# Mutational analysis of a nanobody against a Maribacter lipocalin-like protein

The surface covered by the starting nanobody consisted of β-strands and adjoining loops of a lipocalin-like domain-containing protein from Maribacter. It combined glycines and hydrophobic side chains with several polar and charged residues.

Target sequence: MKLRFLIVLSMLFFACNTDDEPVIADAALEGEWQLLNVVCYCSFEPDTDFSLTKINFDTDRSRVTVIHDGQYSFFREAGEHFYGGQGDRIGFSDDTVYRFEVEGSLLTLTLQDNPEIADDEVTFVFKR

Starting nanobody: EVQLVESGGGLVQPGGSLTLSCAASGFTVSSRAMAWYRQAPGKKRELVAGIIFYDIKMYMDSVKGRFTISRDNAKNSVYLQMNSLRAEDTAVYYCAATPRASSDYDYWGQGTLVTVSS

Backbone model:
């Protein structure tokens, strides 16, 4: 009788462990995101409308679809891209890797540039 | 001189397993994106699995959960563990190293044949 109470408390901590880290982080990308801003050592035309770039993650198939309704192709070429994921990173077959963070309705994708030359960072800020 | 040499192909029954190996020379497997491609008769060569920097792994949908790509930097080799093999996995499998900055020629091995048949 008393042993059951102690086991229940221990099981609550164990039950949260495996589901929180790899699957939840990946699943947090799911769905549509609209580009809000691009942070870089660069400049843009004053009338640049980032919101014309949208992406959609299909995490079950490890695909992201990029749509550009404007003249500029931010992030990646329009179309469907396969990606790999591990931890807080996603990568593409051309050896391009981003670190992702999802906080509420914000998604940031930070380009993980060549480790030997890491002075050019680009961060894409998306919202939903 | 850059070389990629595949081995481990063969005949296997459906549901069986095989491990493909790719030994690299002339570069370190950790310094480039590495991939396995396959080509079945009459079909275009297709990406099966890739391993890129930060050890991020990619898999085509039909092999996800059945195949595992890995690399061993000490042996300068890349591996493809293939489990739960199906007839549609029959193909010549190629090891490849991705180009640098889209300016260089890709490196390819000669291929190793995998046949999945009763």
């Amino acid at each position: 009788m008393k042993l059951r109470f102690l086991i229940v408390l221990s099981m609550l901590f164990f039950a949260c462990n495996t589901d929180d880290e790899p699957v939840i982080a990946d699943a947090a990308l799911e769905g549509e995101w609209q580009l809000l801003n691009v942070v870089c050592y660069c400049s843009f035309e004053p009338d640049t409308d980032f919101s014309l770039t949208k992406i959609n993650f299909d995490t079950d198939r490890s695909r992201v679809t990029v749509i550009h309704d404007g003249q500029y192709s931010f992030f990646r070429e329009a179309g469907e891209h396969f990606y790999g994921g591990q931890g807080d990173r996603i990568g593409f077959s051309d050896d391009t890797v981003y670190r992702f963070e999802v906080e509420g309705s914000l998604l940031t994708l930070t380009l993980q540039d060549n480790p030997e030359i890491a002075d050019d960072e680009v961060t894409f800020v998306f919202k939903r | 001189e850059v070389q990629l040499v595949e081995s481990g192909g063969g005949l296997v029954q459906p549901g069986g397993s095989l491990t493909l190996s790719c030994a690299a020379s002339g570069f370190t497997v950790s310094s480039r994106a590495m991939a396995w491609y396959r080509q079945a008769p009459g079909k275009k060569r297709e990406l099966v699995a890739g391993i890129i920097f930060y050890d991020i792994k990619m898999y085509m949908d039909s092999v996800k959960g059945r195949f595992t790509i890995s690399r061993d930097n000490a042996k300068n080799s890349v591996y493809l563990q293939m489990n739960s093999l199906r007839a549609e996995d029959t193909a010549v499998y190629y090891c490849a190293a991705t180009p640098r900055a889209s300016s260089d020629y890709d490196y390819w091995g000669q291929g190793t044949l995998v046949t999945v048949s009763s």

All structures and binding outcomes were predicted by modelling, and none was measured. Residues are numbered sequentially along each chain, without an antibody scheme, and belong to the binder unless marked as the target's. Each design was compared with its parent, the best design up to that point.

## 1. Positions 33 and 54

This design changed A to K at position 33 in CDR1 and Y to F at position 54 in CDR2. A33 had rested against target D95, and Y54 against target R89, V97 and Q112. There was reason to expect much weaker binding. No reliable complex emerged, although lysine may have crowded the interface, or the tyrosine hydroxyl may have mattered.

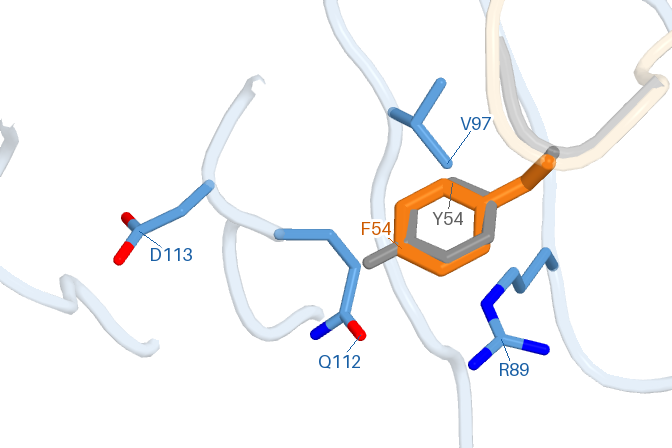
Y to F at position 54, with the old side chain gray, the new one orange, and target R89, V97, Q112 and D113 blue. The close-ups each come from a single predicted structure, whose polar contacts are dashed; the description keeps to bonds found in a majority of the models.

## 2. Positions 53 and 58

The mutations, both in CDR2, were F to L at position 53 and M to S at position 58. F53 had touched target V97 and hydrogen-bonded through its backbone to target D95, while M58 had covered target F82, Y83, G84, F92 and S93. Once mutated, the nanobody became a far weaker predicted binder. Its placement was uncertain, but serine was plausibly too small and polar for this aromatic patch.

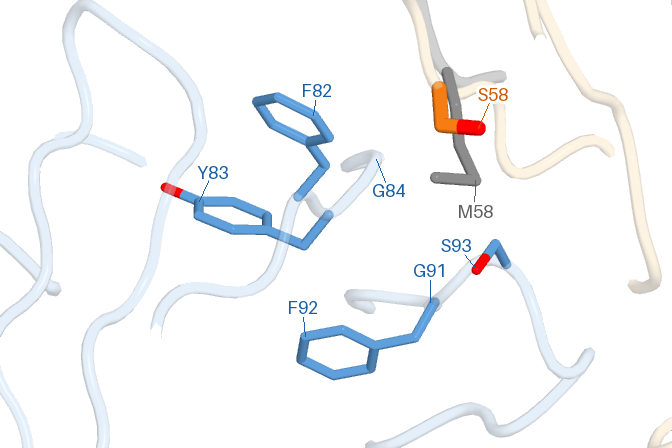
M to S at position 58, with target F82, Y83, G84, G91, F92 and S93.

## 3. Positions 33 and 54

A to D at position 33, beside target D95, accompanied Y to F at position 54, beside target R89, V97 and Q112. Carrying both, the nanobody was predicted to bind far more weakly than the parent. No dependable pose resulted. Opposite charges at position 33 had fared alike, suggesting a problem with size, or with the shared phenylalanine.

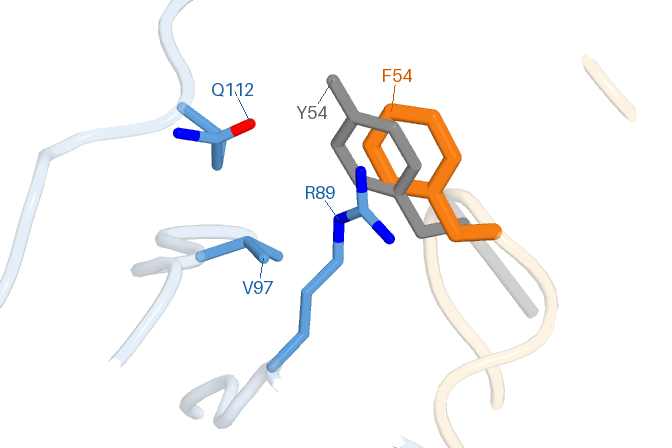
Y to F at position 54, superimposed on the parent's pose, with target R89, V97 and Q112.

## 4. Positions 33 and 57

A to E at position 33 was paired with K to F at position 57. A33 had contacted target D95, whereas K57 had only grazed target G84 and G85. Introduced into the parent, the pair produced a large loss in computed binding. The geometry was unresolved, though glutamate could have repelled target D95.

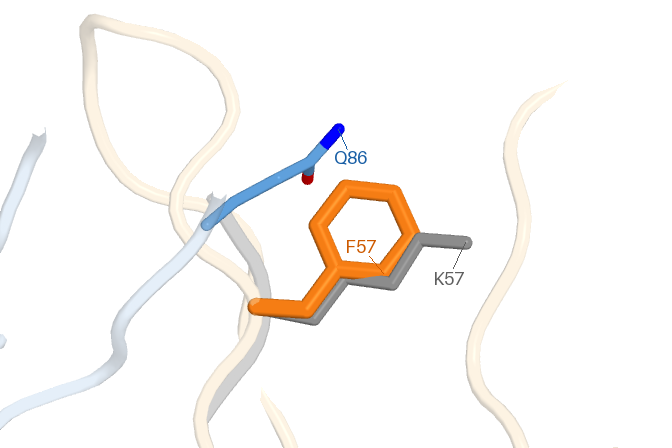
K to F at position 57, on the parent's pose, with target Q86.

## 5. Positions 52 and 98

This design combined I to V at position 52 with T to Y at position 98 in CDR3. I52 had lain against target G91 and D95, and T98 had brushed target S93. The variant was a weaker binder in the prediction. It could not be placed reliably, leaving lost packing and tyrosine's bulk as possible causes.

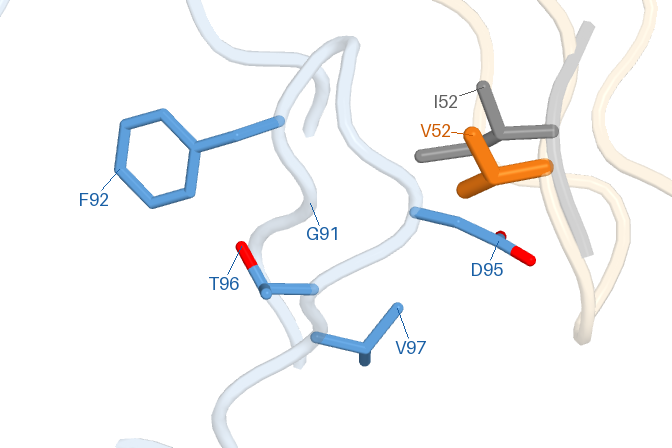
I to V at position 52, with target G91, F92, D95, T96 and V97.

## 6. Positions 52 and 56

I to L at position 52 accompanied I to R at position 56. I52 had touched target G91 and D95, while I56 had spanned target G84, G85, R89, I90, G91 and V97. The model gave reason to expect far weaker binding. Although no pose was trustworthy, arginine probably suited neither this largely nonpolar surface nor the charge of target R89.

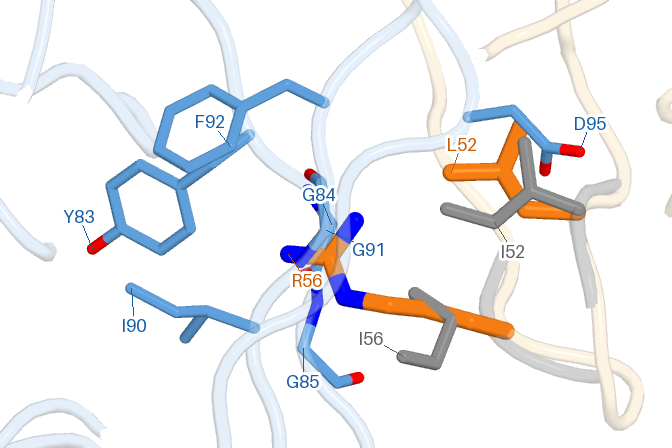
I to L at position 52 and I to R at position 56, on the parent's pose, with target Y83, G84, G85, I90, G91, F92 and D95.

## 7. Positions 52 and 54

I to N at position 52, facing target G91 and D95, joined Y to T at position 54, facing target R89, V97 and Q112. Once both were introduced, predicted binding became much weaker. The new contacts were uncertain, but each mutation presumably removed useful nonpolar surface.

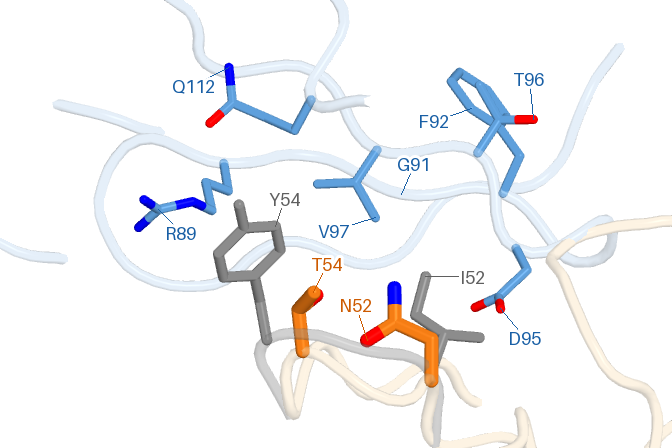
I to N at position 52 and Y to T at position 54, on the parent's pose, with target R89, G91, F92, D95, T96, V97 and Q112.

## 8. Positions 52 and 58

The mutations were I to F at position 52, against target G91 and D95, and M to D at position 58, against the target's aromatic patch. Carrying them, the nanobody was expected to bind much less tightly. No convincing complex formed, perhaps because burying a carboxylate among aromatic rings is costly.

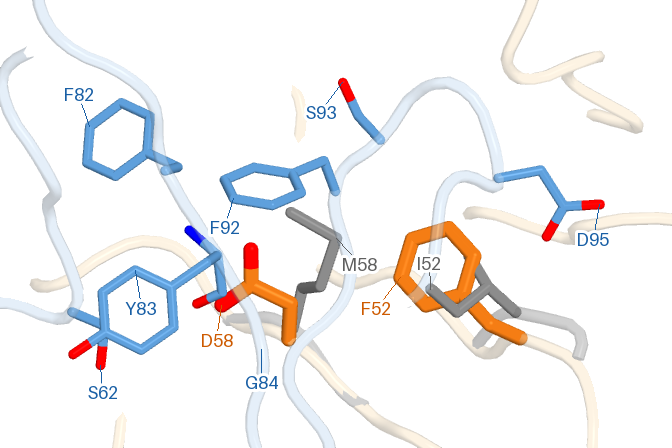
I to F at position 52 and M to D at position 58, on the parent's pose, with target S62, F82, Y83, G84, F92, S93 and D95.

## 9. Positions 55 and 98

D to T at position 55 came with T to S at position 98. The old residues had only skimmed target Q86 and S93, respectively. Together the mutations produced a large predicted loss in binding. No reliable pose remained, and such marginal contacts did not explain the result.

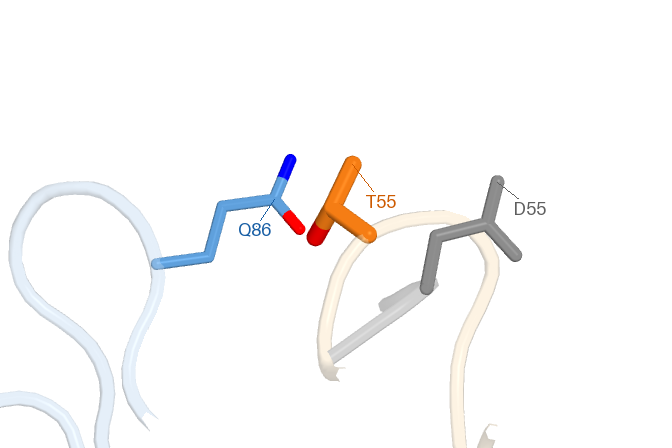
D to T at position 55, on the parent's pose, with target Q86.

## 10. Positions 52 and 56

I to N at position 52 and I to L at position 56 replaced both isoleucines lying against target G91. This variant was modelled as a much weaker binder. Its pose was uncertain. Glycine leaves the backbone exposed, so close packing there may have depended on side-chain shape as well as hydrophobicity.

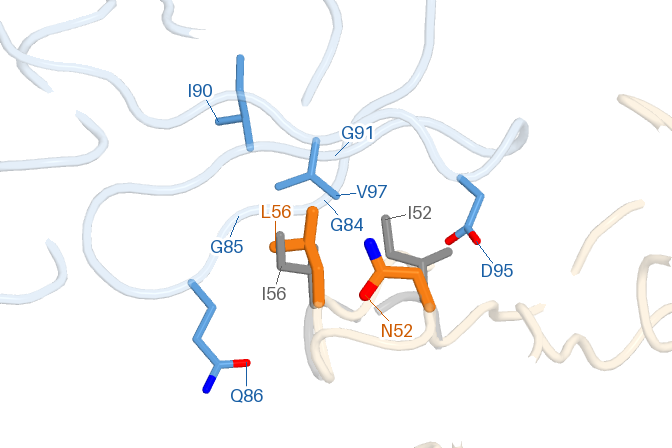
I to N at position 52 and I to L at position 56, on the parent's pose, with target G84, G85, Q86, I90, G91, D95 and V97.

## 11. Positions 52 and 56

I to V at position 52 and I to R at position 56 again altered the residues over target G91. There was reason to expect a steep fall in affinity. The complex was unresolved, but the milder loss with valine in design 5 suggested that arginine contributed.

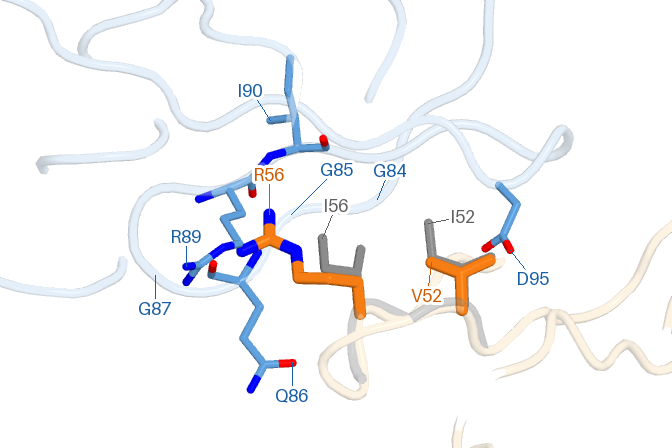
I to V at position 52 and I to R at position 56, on the parent's pose, with target G84, G85, Q86, G87, R89, I90 and D95.

## 12. Positions 53 and 56

F to I at position 53, beside target D95 and V97, accompanied I to R at position 56, over the target's glycines. With these in place, the nanobody became a far weaker predicted binder. It lacked a credible pose, as had both earlier designs containing R56, again casting suspicion on arginine.

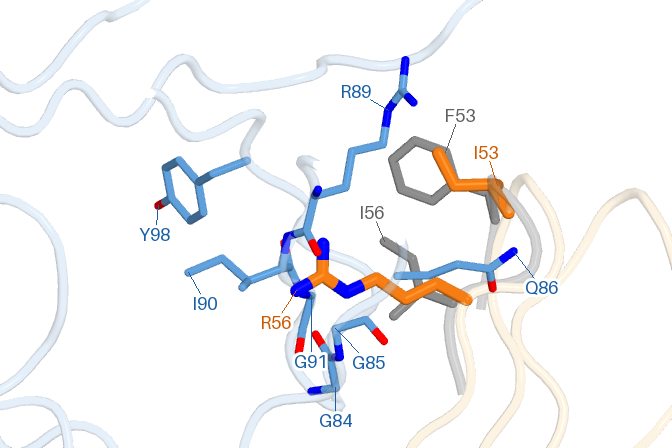
F to I at position 53 and I to R at position 56, on the parent's pose, with target G84, G85, Q86, R89, I90, G91 and Y98.

## 13. Positions 58 and 101

M to L at position 58 was paired with A to G at position 101 in CDR3. M58 had covered the target's aromatic patch, while A101 had made no persistent contact. Carrying both, the nanobody was predicted to bind more strongly, and it became the parent.

L58 packed against target Y83 and F92, G101 formed a backbone-to-backbone hydrogen bond with target D94, and binder D61 gained a salt bridge to target R61. Leucine probably preserved hydrophobic packing while glycine let the loop approach, although their contributions were not separated.

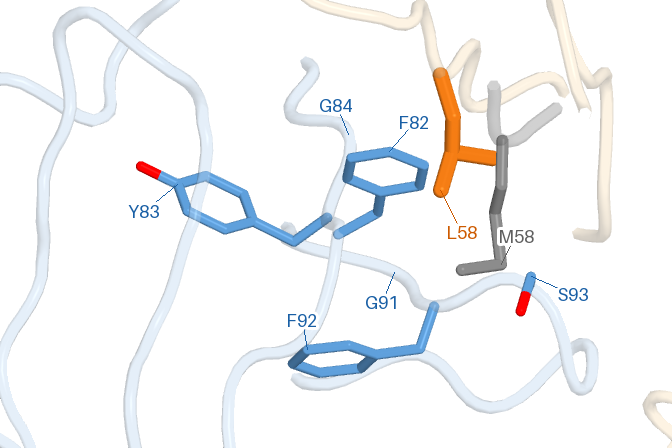
M to L at position 58, with target F82, Y83, G84, G91, F92 and S93.

## 14. Positions 53 and 98

This design changed F to I at position 53 and T to A at position 98. F53 had touched target V97 and P115 and bonded through its backbone to target D95, whereas T98 had no lasting contact. Introduced into the parent, the pair produced a gain in computed binding and was carried forward.

I53 kept the hydrogen bond and packed against target D95, V97 and N114, while A98 made no steady contact. Y54 gained a hydrogen bond to the backbone of target D113, I56 reached target Q86, and the G101 backbone bonded to target D95. Contacts from A33 to target D95 and from I52 to target F92 disappeared. The smaller side chains may have let the loops settle differently.

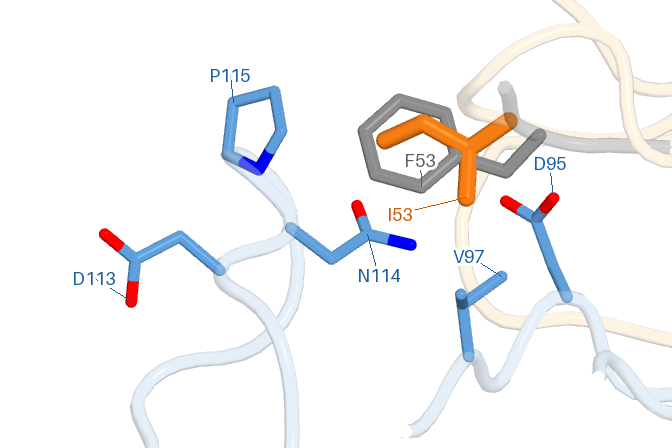
F to I at position 53, with target D95, V97, D113, N114 and P115.

## 15. Positions 52 and 101

I to T at position 52 accompanied G to Y at position 101. I52 had contacted target G91 and D95, and the G101 backbone had bonded to the latter. This variant was a far weaker predicted binder than its parent. No reliable pose emerged; threonine may have reduced packing, or tyrosine may have displaced the loop.

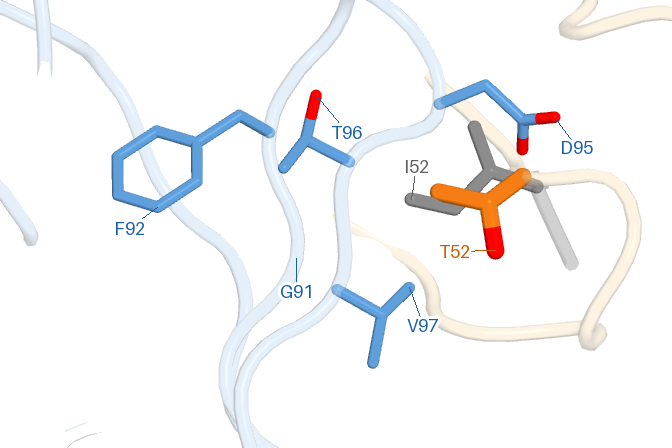
I to T at position 52, with target G91, F92, D95, T96 and V97.

## 16. Positions 52 and 102

I to W at position 52, against target G91 and D95, joined S to V at position 102, which had lightly touched target S93, D94 and D95. Much weaker binding was to be expected from the model. The placement was doubtful, but tryptophan was plausibly too bulky for isoleucine's site.

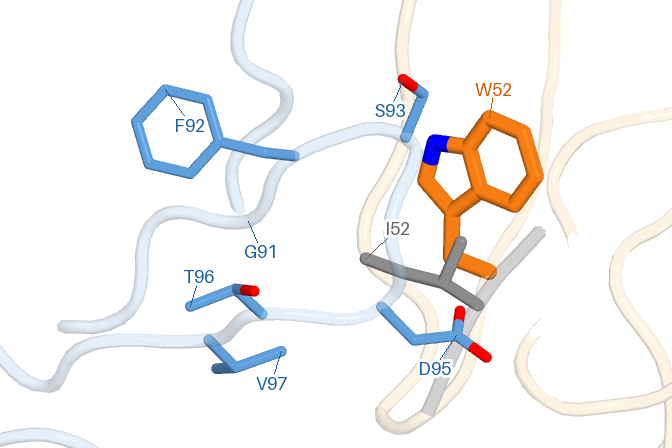
I to W at position 52, with target G91, F92, S93, D95, T96 and V97.

## 17. Positions 53 and 103

The mutations were I to S at position 53 and S to G at position 103. I53 had packed against target D95, V97 and N114, and S103 against target D94. Once both were introduced, the nanobody became a tighter predicted binder, and both were retained.

S53 kept the backbone hydrogen bond to target D95 and added one from its side chain, while G103 only grazed target D94. L58 gained target S93 but lost target Y83, and the contacts from Y54 to target D113 and from I56 to target Q86 lapsed. Pairing a hydroxyl with the carboxylate may have outweighed these losses, although glycine's flexibility could also have helped.

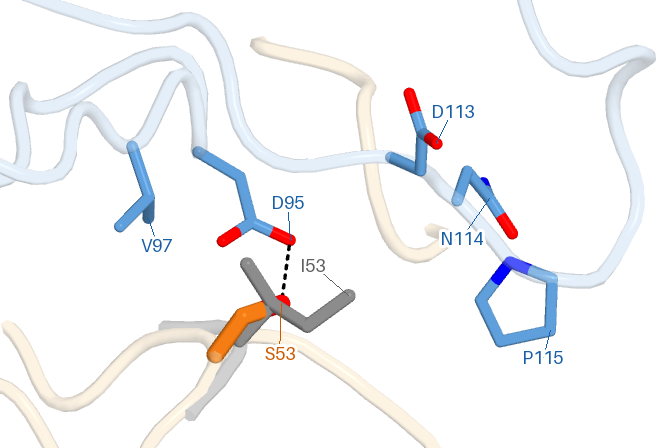
I to S at position 53, with target D95, V97, D113, N114 and P115.

## What the target favored

Design 17 was the best overall, with far stronger predicted binding than the start. It carried S53, L58, A98, G101 and G103.

Final nanobody: EVQLVESGGGLVQPGGSLTLSCAASGFTVSSRAMAWYRQAPGKKRELVAGIISYDIKLYMDSVKGRFTISRDNAKNSVYLQMNSLRAEDTAVYYCAAAPRGSGDYDYWGQGTLVTVSS

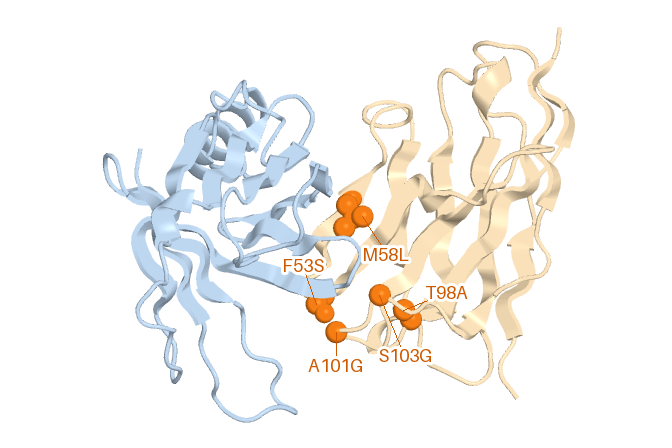
The final complex, with the target pale blue, the binder pale orange, and side chains differing from the start as orange spheres.

The predictions favored an interface centred on CDR2. Isoleucines at positions 52 and 56 lay over target G91, tyrosine at 54 met target R89, V97 and Q112, and an aliphatic leucine at 58 covered target F82, F92 and S93, with framework L47 also against target F82. Target D95 was best served by a small hydrogen-bonding residue at 53 and a glycine backbone at 101. In the framework, acidic D61 paired with target R61 and R63, and K64 hydrogen-bonded to target S62.

Because mutations came in pairs, individual preferences remained inferences. Within that limit, the predictions argued against replacing I52 or Y54, and against charge at position 33, arginine at 56, small polar or acidic residues at 58, and bulk at 101.